# Changing a minibinder against a PD-(D/E)XK nuclease family transposase

The target is a PD-(D/E)XK nuclease family transposase from Lachnospiraceae.

Target sequence: MYDSLEHGEEYINAKPAIHIGILDYTPFPPQPLFYSKNQIMDVNTHRIYSDKFSLYVLDLSQIDLATEDDCFWQIDEWAKLFKATTWEEIKMIADKNEYLTETSNTLCDLYADKAVRERCLDRIEYNLRMKRYEDDIARKDKALEEKDKTIEEQGNALDEKDALIKRLMEEIAELKQQK

Starting binder: GKEAFREALEAVVAAFRDEDFEDDPFNRYMEFQAVARELFRAFLEKVFGIRDPNISIELNLRKTSDGKYEIVGLDLAASNDGASIFADFEPFRN

Predicted structure:
Amino acid sequence: MYDSLEHGEEYINAKPAIHIGILDYTPFPPQPLFYSKNQIMDVNTHRIYSDKFSLYVLDLSQIDLATEDDCFWQIDEWAKLFKATTWEEIKMIADKNEYLTETSNTLCDLYADKAVRERCLDRIEYNLRMKRYEDDIARKDKALEEKDKTIEEQGNALDEKDALIKRLMEEIAELKQQK
Amino acid sequence: GKEAFREALEAVVAAFRDEDFEDDPFNRYMEFQAVARELFRAFLEKVFGIRDPNISIELNLRKTSDGKYEIVGLDLAASNDGASIFADFEPFRN
């Protein structure tokens, strides 16, 4: 999640990270909520630690708990769309809500368009190939780093042996002069 | 027309409900991924105001005892210049 931080960057310059849980179960049954925003805070003062981290939870099983604000932003209608188990249900929701009609029509156009299906298959194959290539490159880069270290170590060892040989040759020459 | 639209929608529903339409898990995967990507993209734009997100979807499949595949969930990541988004989308967990 925070791998996008660049070398030497301060935390204050990091991009916001937003986590969204769209769940079909209630994670805290004694205190159920439909739609909630969660932030990191000091446990004693409740001061918000950072606006760079947000967790939104949408509990699809608790639509009946939607607040007036939730309904104003039509989050309950989006939840119904996420819960729909058939395309006929999606169409009925979209027909009653103009904000969702465009999305439903686009989804149906995507399904009916054979060329879009073929492009999606090509994209999946491309992404799988690219992930494999990226993994292969990472392995080769690591192997090259290890070989570079080995070459450097061998070079240092050769230099040390050369220095020792030169020192020994000088000692031999000195011993020969004492005779 | 309208009839072609309804027939296409019903065909997608049949494919996702494991009806005897096709046994090709890649067709089911592609149709589901396209639908999920558009639905989630629209949700991010309309509800969160996140424009032109780059969306990556990983679909979790389980092979049933009769050799067919079921969708058991998905992991979703999205980003643009202003934010990174990670989502768990579990409408098929049961």

All structures and binding effects here are predicted by computation, not measured.

## p.Ala4Ile/p.Gly82Glu/p.Pro91Leu

Binder Ala4, in helix 1, has no stable contact. In the binder's loops, Gly82 grazes target Pro16, and Pro91 grazes target Asp24 and Phe82. How do these changes affect recognition?

Predicted recognition improves. The binder shifts, and its Ala8 leaves target Tyr111. Ile4 makes a backbone hydrogen bond with target Ala84 and nestles against Thr85, Thr86 and Ile90, while the loop residues stay peripheral. Isoleucine's larger nonpolar surface may help, though no change is tested alone. This design becomes the running best.

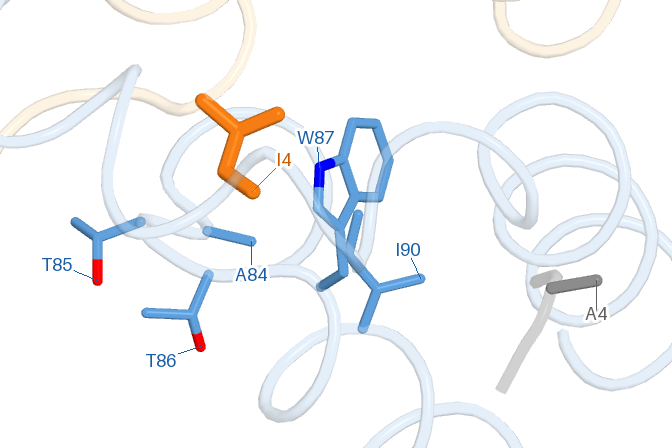
p.Ala4Ile beside target Ala84, Thr85, Thr86 and Ile90, with the old side chain gray, the new one orange and target residues blue. These views use one predicted model apiece and draw its polar contacts as dashes; only those that persist from model to model count as bonds in the text.

## p.Val13Leu

Binder Val13, in helix 1, has no lasting target contact. Would the leucine variant bind better or worse?

Neither; predicted binding is about the same. The longer side chain finds no partner either, and valine stays.

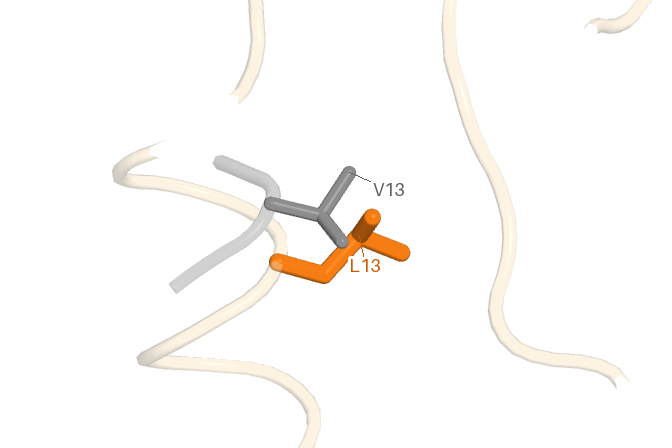
p.Val13Leu, with no target residue near enough to draw.

## p.Lys46His

Binder Lys46, in helix 2, rests against target Trp78. Does histidine give a stronger binder, a weaker one or no change?

A much stronger binder, in the prediction. His46 keeps that contact, hydrogen-bonds to Trp78 and reaches target Tyr99. Its compact polar ring probably suits these aromatics better than a flexible, charged lysine. As the pose adjusts, binder Glu7 also hydrogen-bonds to target Tyr111. The change joins the running best.

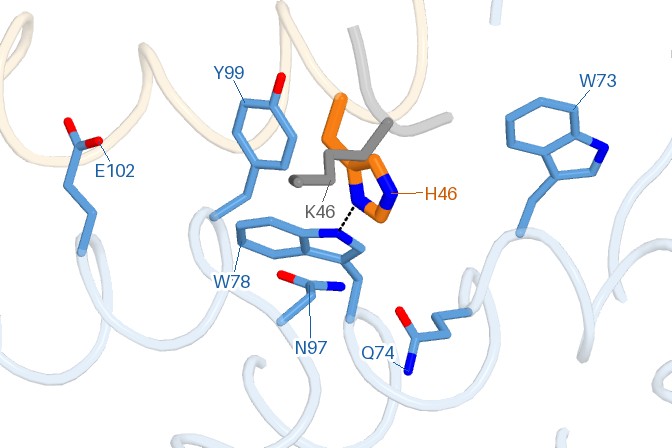
p.Lys46His among target Trp73, Trp78, Tyr99 and Glu102.

## p.Ser84Lys

Binder Ser84, in strand 3, pairs its backbone with target Pro16 and Ile18. What does lysine do to recognition?

Predicted recognition suffers badly. Lys84 keeps the pairing and reaches target Asp3 and Ser4, but the binder moves. Its Phe5 leaves target Phe82 and Leu107, and its Glu7 loses the bond to target Tyr111. Those losses seem to outweigh the gains, and serine stays.

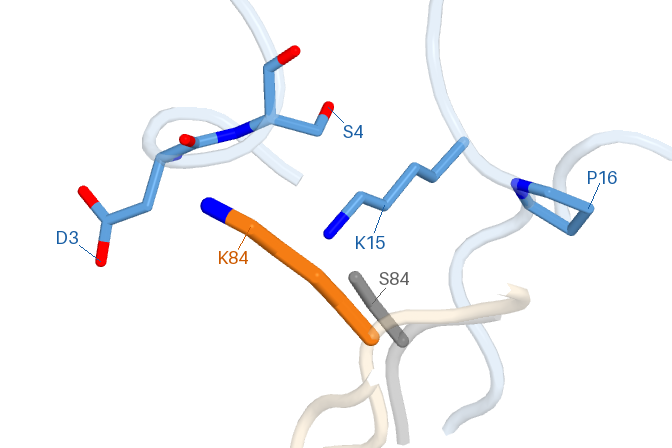
p.Ser84Lys near target Asp3, Ser4, Lys15 and Pro16.

## p.Glu90Asn

Binder Glu90, in strand 3, pairs with the backbone of target Ile22, lies against Leu23 and Tyr25, and hydrogen-bonds to Tyr25. Would the asparagine variant bind better or worse?

Far worse, as modelled. Asn90 retains the pairing and packing but loses the Tyr25 bond, plausibly because it is shorter and uncharged. Helix 1 also sheds contacts. Glutamate stays.

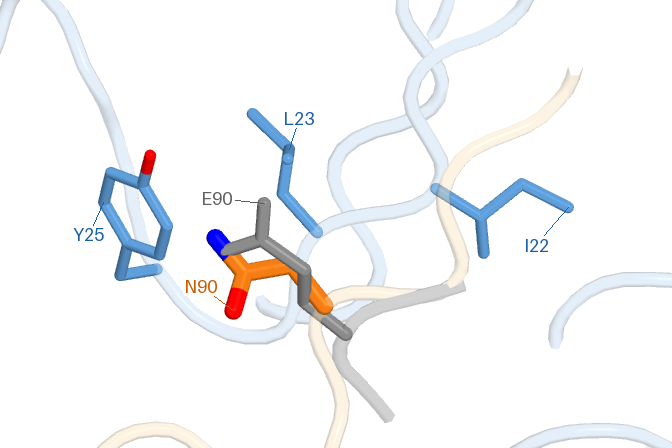
p.Glu90Asn beside target Ile22, Leu23 and Tyr25.

## p.Phe86Arg

Binder Phe86, in strand 3, makes backbone hydrogen bonds with target Ile18 and Ile20 and leans on His19. With arginine, is binding stronger, weaker or unchanged?

Essentially unchanged, by prediction. Arg86 makes the same contacts, suggesting that the backbone matters more here than the aromatic ring. The running best keeps phenylalanine.

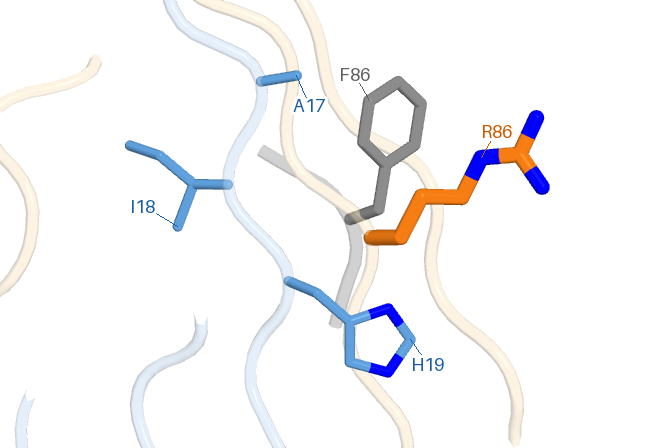
p.Phe86Arg alongside target Ala17, Ile18 and His19.

## p.Phe5Leu

Binder Phe5, in helix 1, sits against target Phe82 and Leu107. How does recognition respond to leucine?

Predicted recognition falls sharply. Leu5 holds no stable contact, and binder Glu7 leaves target Tyr111. A salt bridge from binder Glu31 to target Arg117 appears without making up the loss. Leucine is probably too short for this hydrophobic patch, and it is dropped.

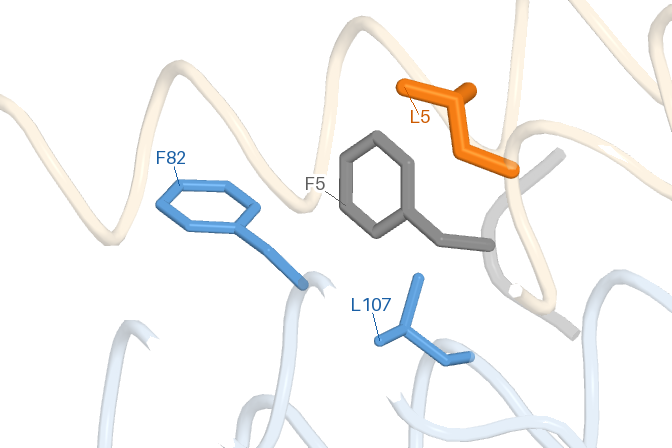
p.Phe5Leu with target Phe82 and Leu107.

## p.Phe21Leu/p.Leu39Val/p.Glu90Tyr

Binder loop residue Phe21 has no stable contact, Leu39 in helix 2 meets target Thr106, Leu107 and Leu110, and binder Glu90 bonds to target Tyr25. Would this design bind better or worse than the running best?

Far worse, the prediction says. The shorter Val39 only skims the target, and Tyr90 loses Tyr25 while keeping its backbone pairing. Leu21 remains unengaged. Either loss could be responsible, and none of the changes is kept.

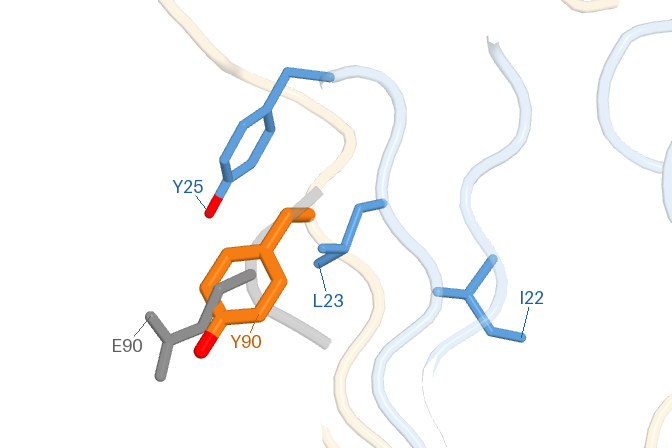
p.Glu90Tyr near target Ile22, Leu23 and Tyr25.

## p.Asp20Asn/p.Glu31Tyr/p.Glu90Asn

Binder Asp20, in a loop, and Glu31, in helix 2, lack steady partners, whereas Glu90 holds target Leu23 and Tyr25. Is this design a stronger, weaker or equal binder?

A much weaker one, as computed, and it is set aside. Asn20 finds no partner, Tyr31 brushes target Tyr111, and Asn90 keeps only its backbone pairing. Given its effect alone, p.Glu90Asn may be enough to explain this.

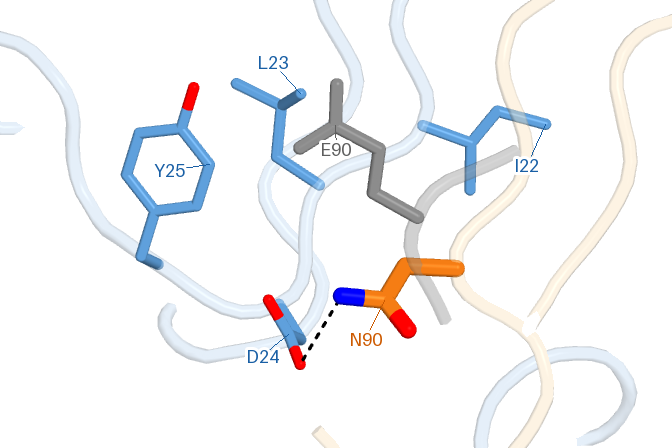
p.Glu90Asn with target Ile22, Leu23, Asp24 and Tyr25.

## p.Phe89Met

Binder Phe89, in strand 3, presses against target Ile22 and Phe82. What happens to recognition with methionine?

Predicted recognition suffers greatly. Met89 touches the same residues, so the contacts do not explain the drop. Perhaps a rigid ring fills this space better than a flexible chain. Phenylalanine stays.

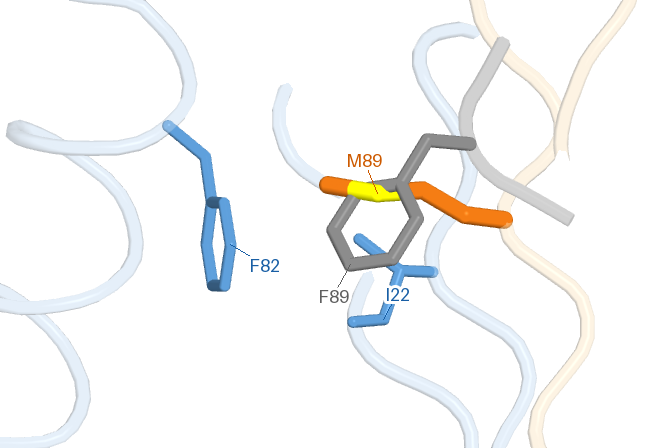
p.Phe89Met beside target Ile22 and Phe82.

## p.Glu31Arg

Binder Glu31, in helix 2, has no lasting target contact. With a positively charged arginine here, would the design hold the target more or less tightly than the running best?

Far less tightly, by prediction. Arg31 reaches target Leu110, while binder Phe43 loses target Ile22. These small differences leave so large an effect unexplained. The change is dropped.

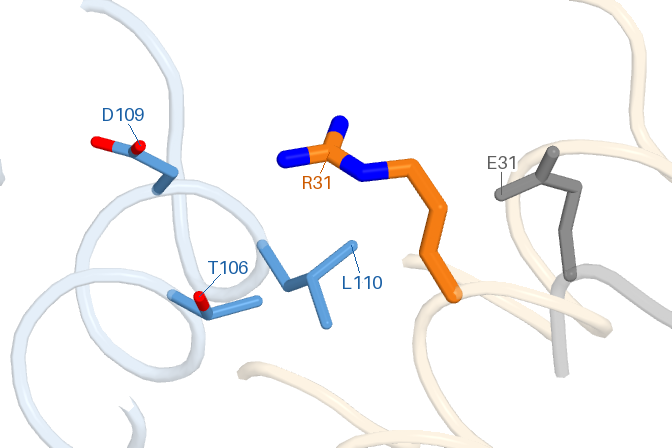
p.Glu31Arg near target Thr106, Asp109 and Leu110.

## p.Glu7Lys/p.Ala11Gly/p.Phe43Asp

In binder helix 1, Glu7 bonds to target Tyr111, while Ala11 has no steady partner. Binder Phe43, in helix 2, contacts target Ile22, Trp78 and Phe82. Does binding strengthen, weaken or hold?

Predicted binding weakens drastically, and no reliable pose emerges. Asp43 would put a charge in a hydrophobic patch, Lys7 could lose the tyrosine bond, and Gly11 could loosen the helix. Their effects cannot be separated, and all are discarded.

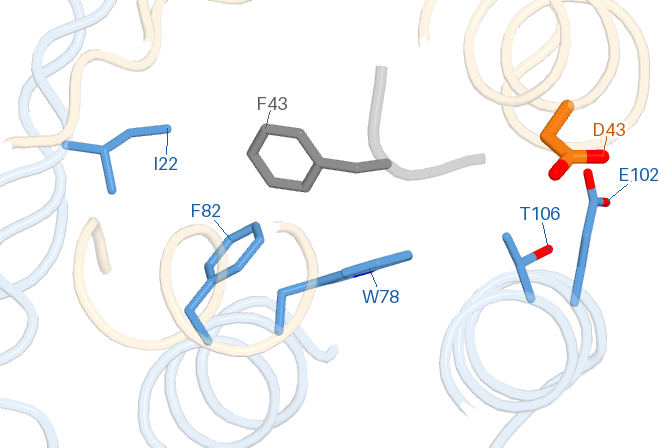
p.Phe43Asp overlaid on the earlier pose, near target Ile22, Trp78 and Phe82.

## p.Glu7Leu/p.Ala8Phe/p.Glu38Leu

Binder Glu7 bonds to target Tyr111, neighbouring Ala8 touches target Leu110, and Glu38 in helix 2 grazes target Thr106. How do more hydrophobic side chains affect recognition?

Predicted recognition suffers. Phe8 spans target Leu110 and Tyr111, and Leu38 remains marginal. Leu7 touches Tyr111 without a hydrogen bond, and binder Val35 leaves Leu110. The added nonpolar surface apparently fails to repay these losses, so the running best stands.

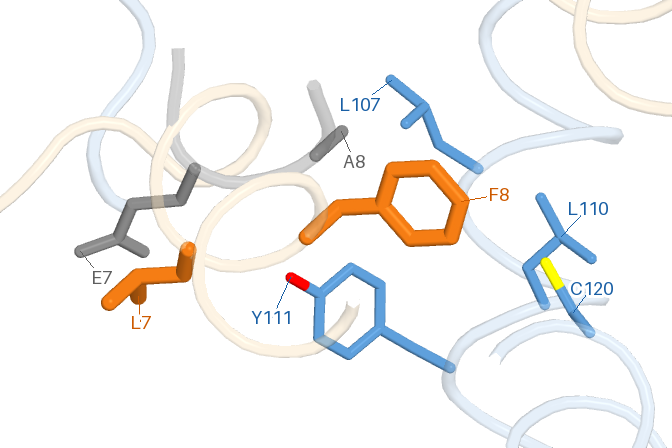
p.Glu7Leu/p.Ala8Phe beside target Leu107, Leu110 and Tyr111.

## p.Ala15Asn/p.Phe48Leu/p.Arg93Lys

Binder Phe48, in helix 2, lies against target Ile18, Ile20 and Tyr56. Binder Ala15, in helix 1, and Arg93, in a loop, lack stable contacts. Would this design bind better or worse?

Far worse, as modelled, and it is not kept. Leu48 merely brushes target Ile20 and Tyr35, while Asn15 and Lys93 stay unengaged. Losing the ring is a plausible cause, though it is not tested alone.

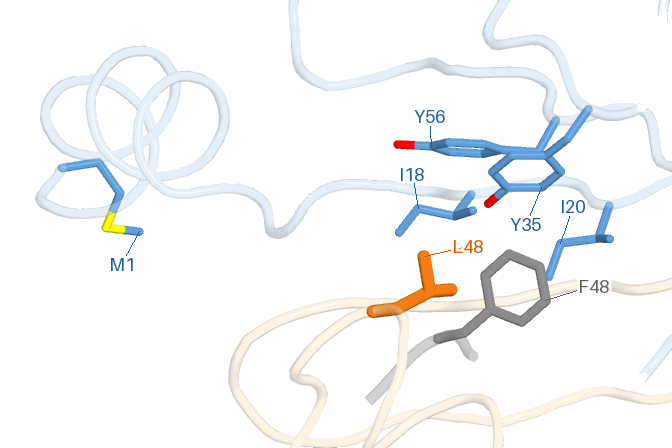
p.Phe48Leu among target Ile18, Ile20, Tyr35 and Tyr56.

## p.Phe89Gln

Binder Phe89 rests on target Ile22 and Phe82. Does glutamine give stronger, weaker or similar binding?

Much weaker predicted binding, with no dependable pose. A polar amide probably suits these nonpolar neighbours poorly. Together with the methionine result, this suggests a need for the ring, which stays.

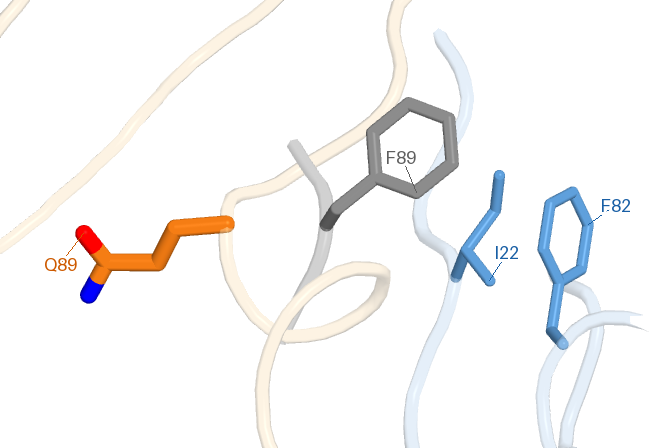
p.Phe89Gln overlaid on the earlier pose, beside target Ile22 and Phe82.

## p.Phe21Asp/p.Ala83Glu/p.Glu90Gly

Binder Phe21 has no steady partner. In strand 3, Ala83 skims target Lys15 and Pro16, and binder Glu90 holds target Leu23 and Tyr25. What do these changes mean for recognition?

Predicted recognition drops steeply. Asp21 stays unengaged and Glu83 gains target Ile18, but Gly90 retains only backbone pairing. This fits the other losses at binder position 90, although the accompanying changes may contribute. None carries forward.

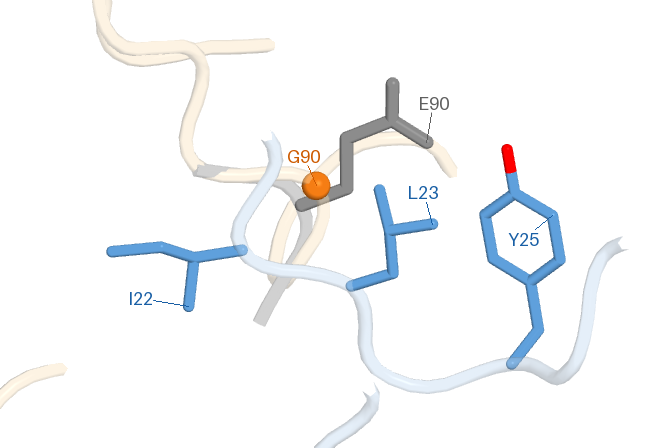
p.Glu90Gly with target Ile22, Leu23 and Tyr25.

## p.Glu3Ser/p.Glu82Asp/p.Asp88Tyr

In the binder's loops, Glu3 touches target Lys83, and Glu82 grazes target Lys15 and Pro16. Binder Asp88, in strand 3, pairs with target Ile20 and Ile22. Would this design bind better or worse?

Far worse, by prediction. Ser3 bonds to the backbone of target Phe82, Tyr88 adds packing against target Ile20 and Gly21, and Asp82 stays peripheral. However, binder Phe5 loses target Leu107 and binder Glu7 loses its hydrogen bond, which may outweigh the gains. The design is set aside.

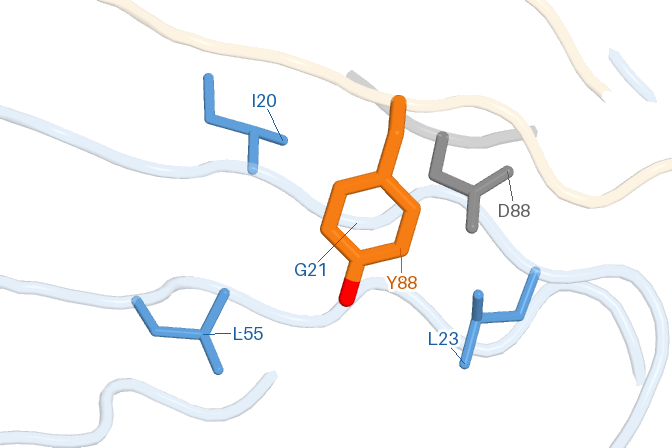
p.Asp88Tyr near target Ile20, Gly21, Leu23 and Leu55.

## What this target wants

The best design carries p.Ala4Ile/p.Lys46His/p.Gly82Glu/p.Pro91Leu and is predicted to bind far better than the start.

Final binder: GKEIFREALEAVVAAFRDEDFEDDPFNRYMEFQAVARELFRAFLEHVFGIRDPNISIELNLRKTSDGKYEIVGLDLAASNDEASIFADFELFRN

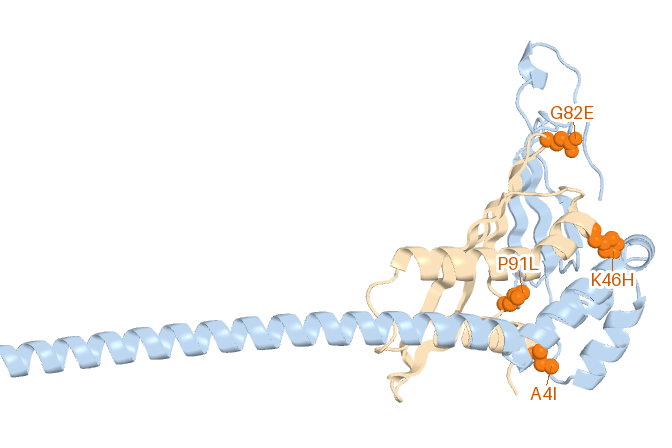
The final complex, with the target pale blue, the binder pale orange and the changed side chains as orange spheres.

The predictions favor a binder strand, through positions 84, 86, 88 and 90, that pairs with the target backbone from Pro16 to Ile22. Around it, they favor aromatic rings on hydrophobic surfaces: binder Phe5 and Phe89 against target Phe82. Combined changes also suggest value in binder Ile4, Leu39, Phe43 and Phe48.

Target aromatics seem to reward polar partners too: binder His46 for Trp78, Glu90 for Tyr25 and, less certainly, Glu7 for Tyr111. Binder position 13 tolerates leucine, and 86 tolerates arginine.

The predictions disfavor smaller or polar replacements for the hydrophobic anchors, lysine at binder position 84, arginine at 31, and new contacts that come at the expense of helix 1's hold on the target.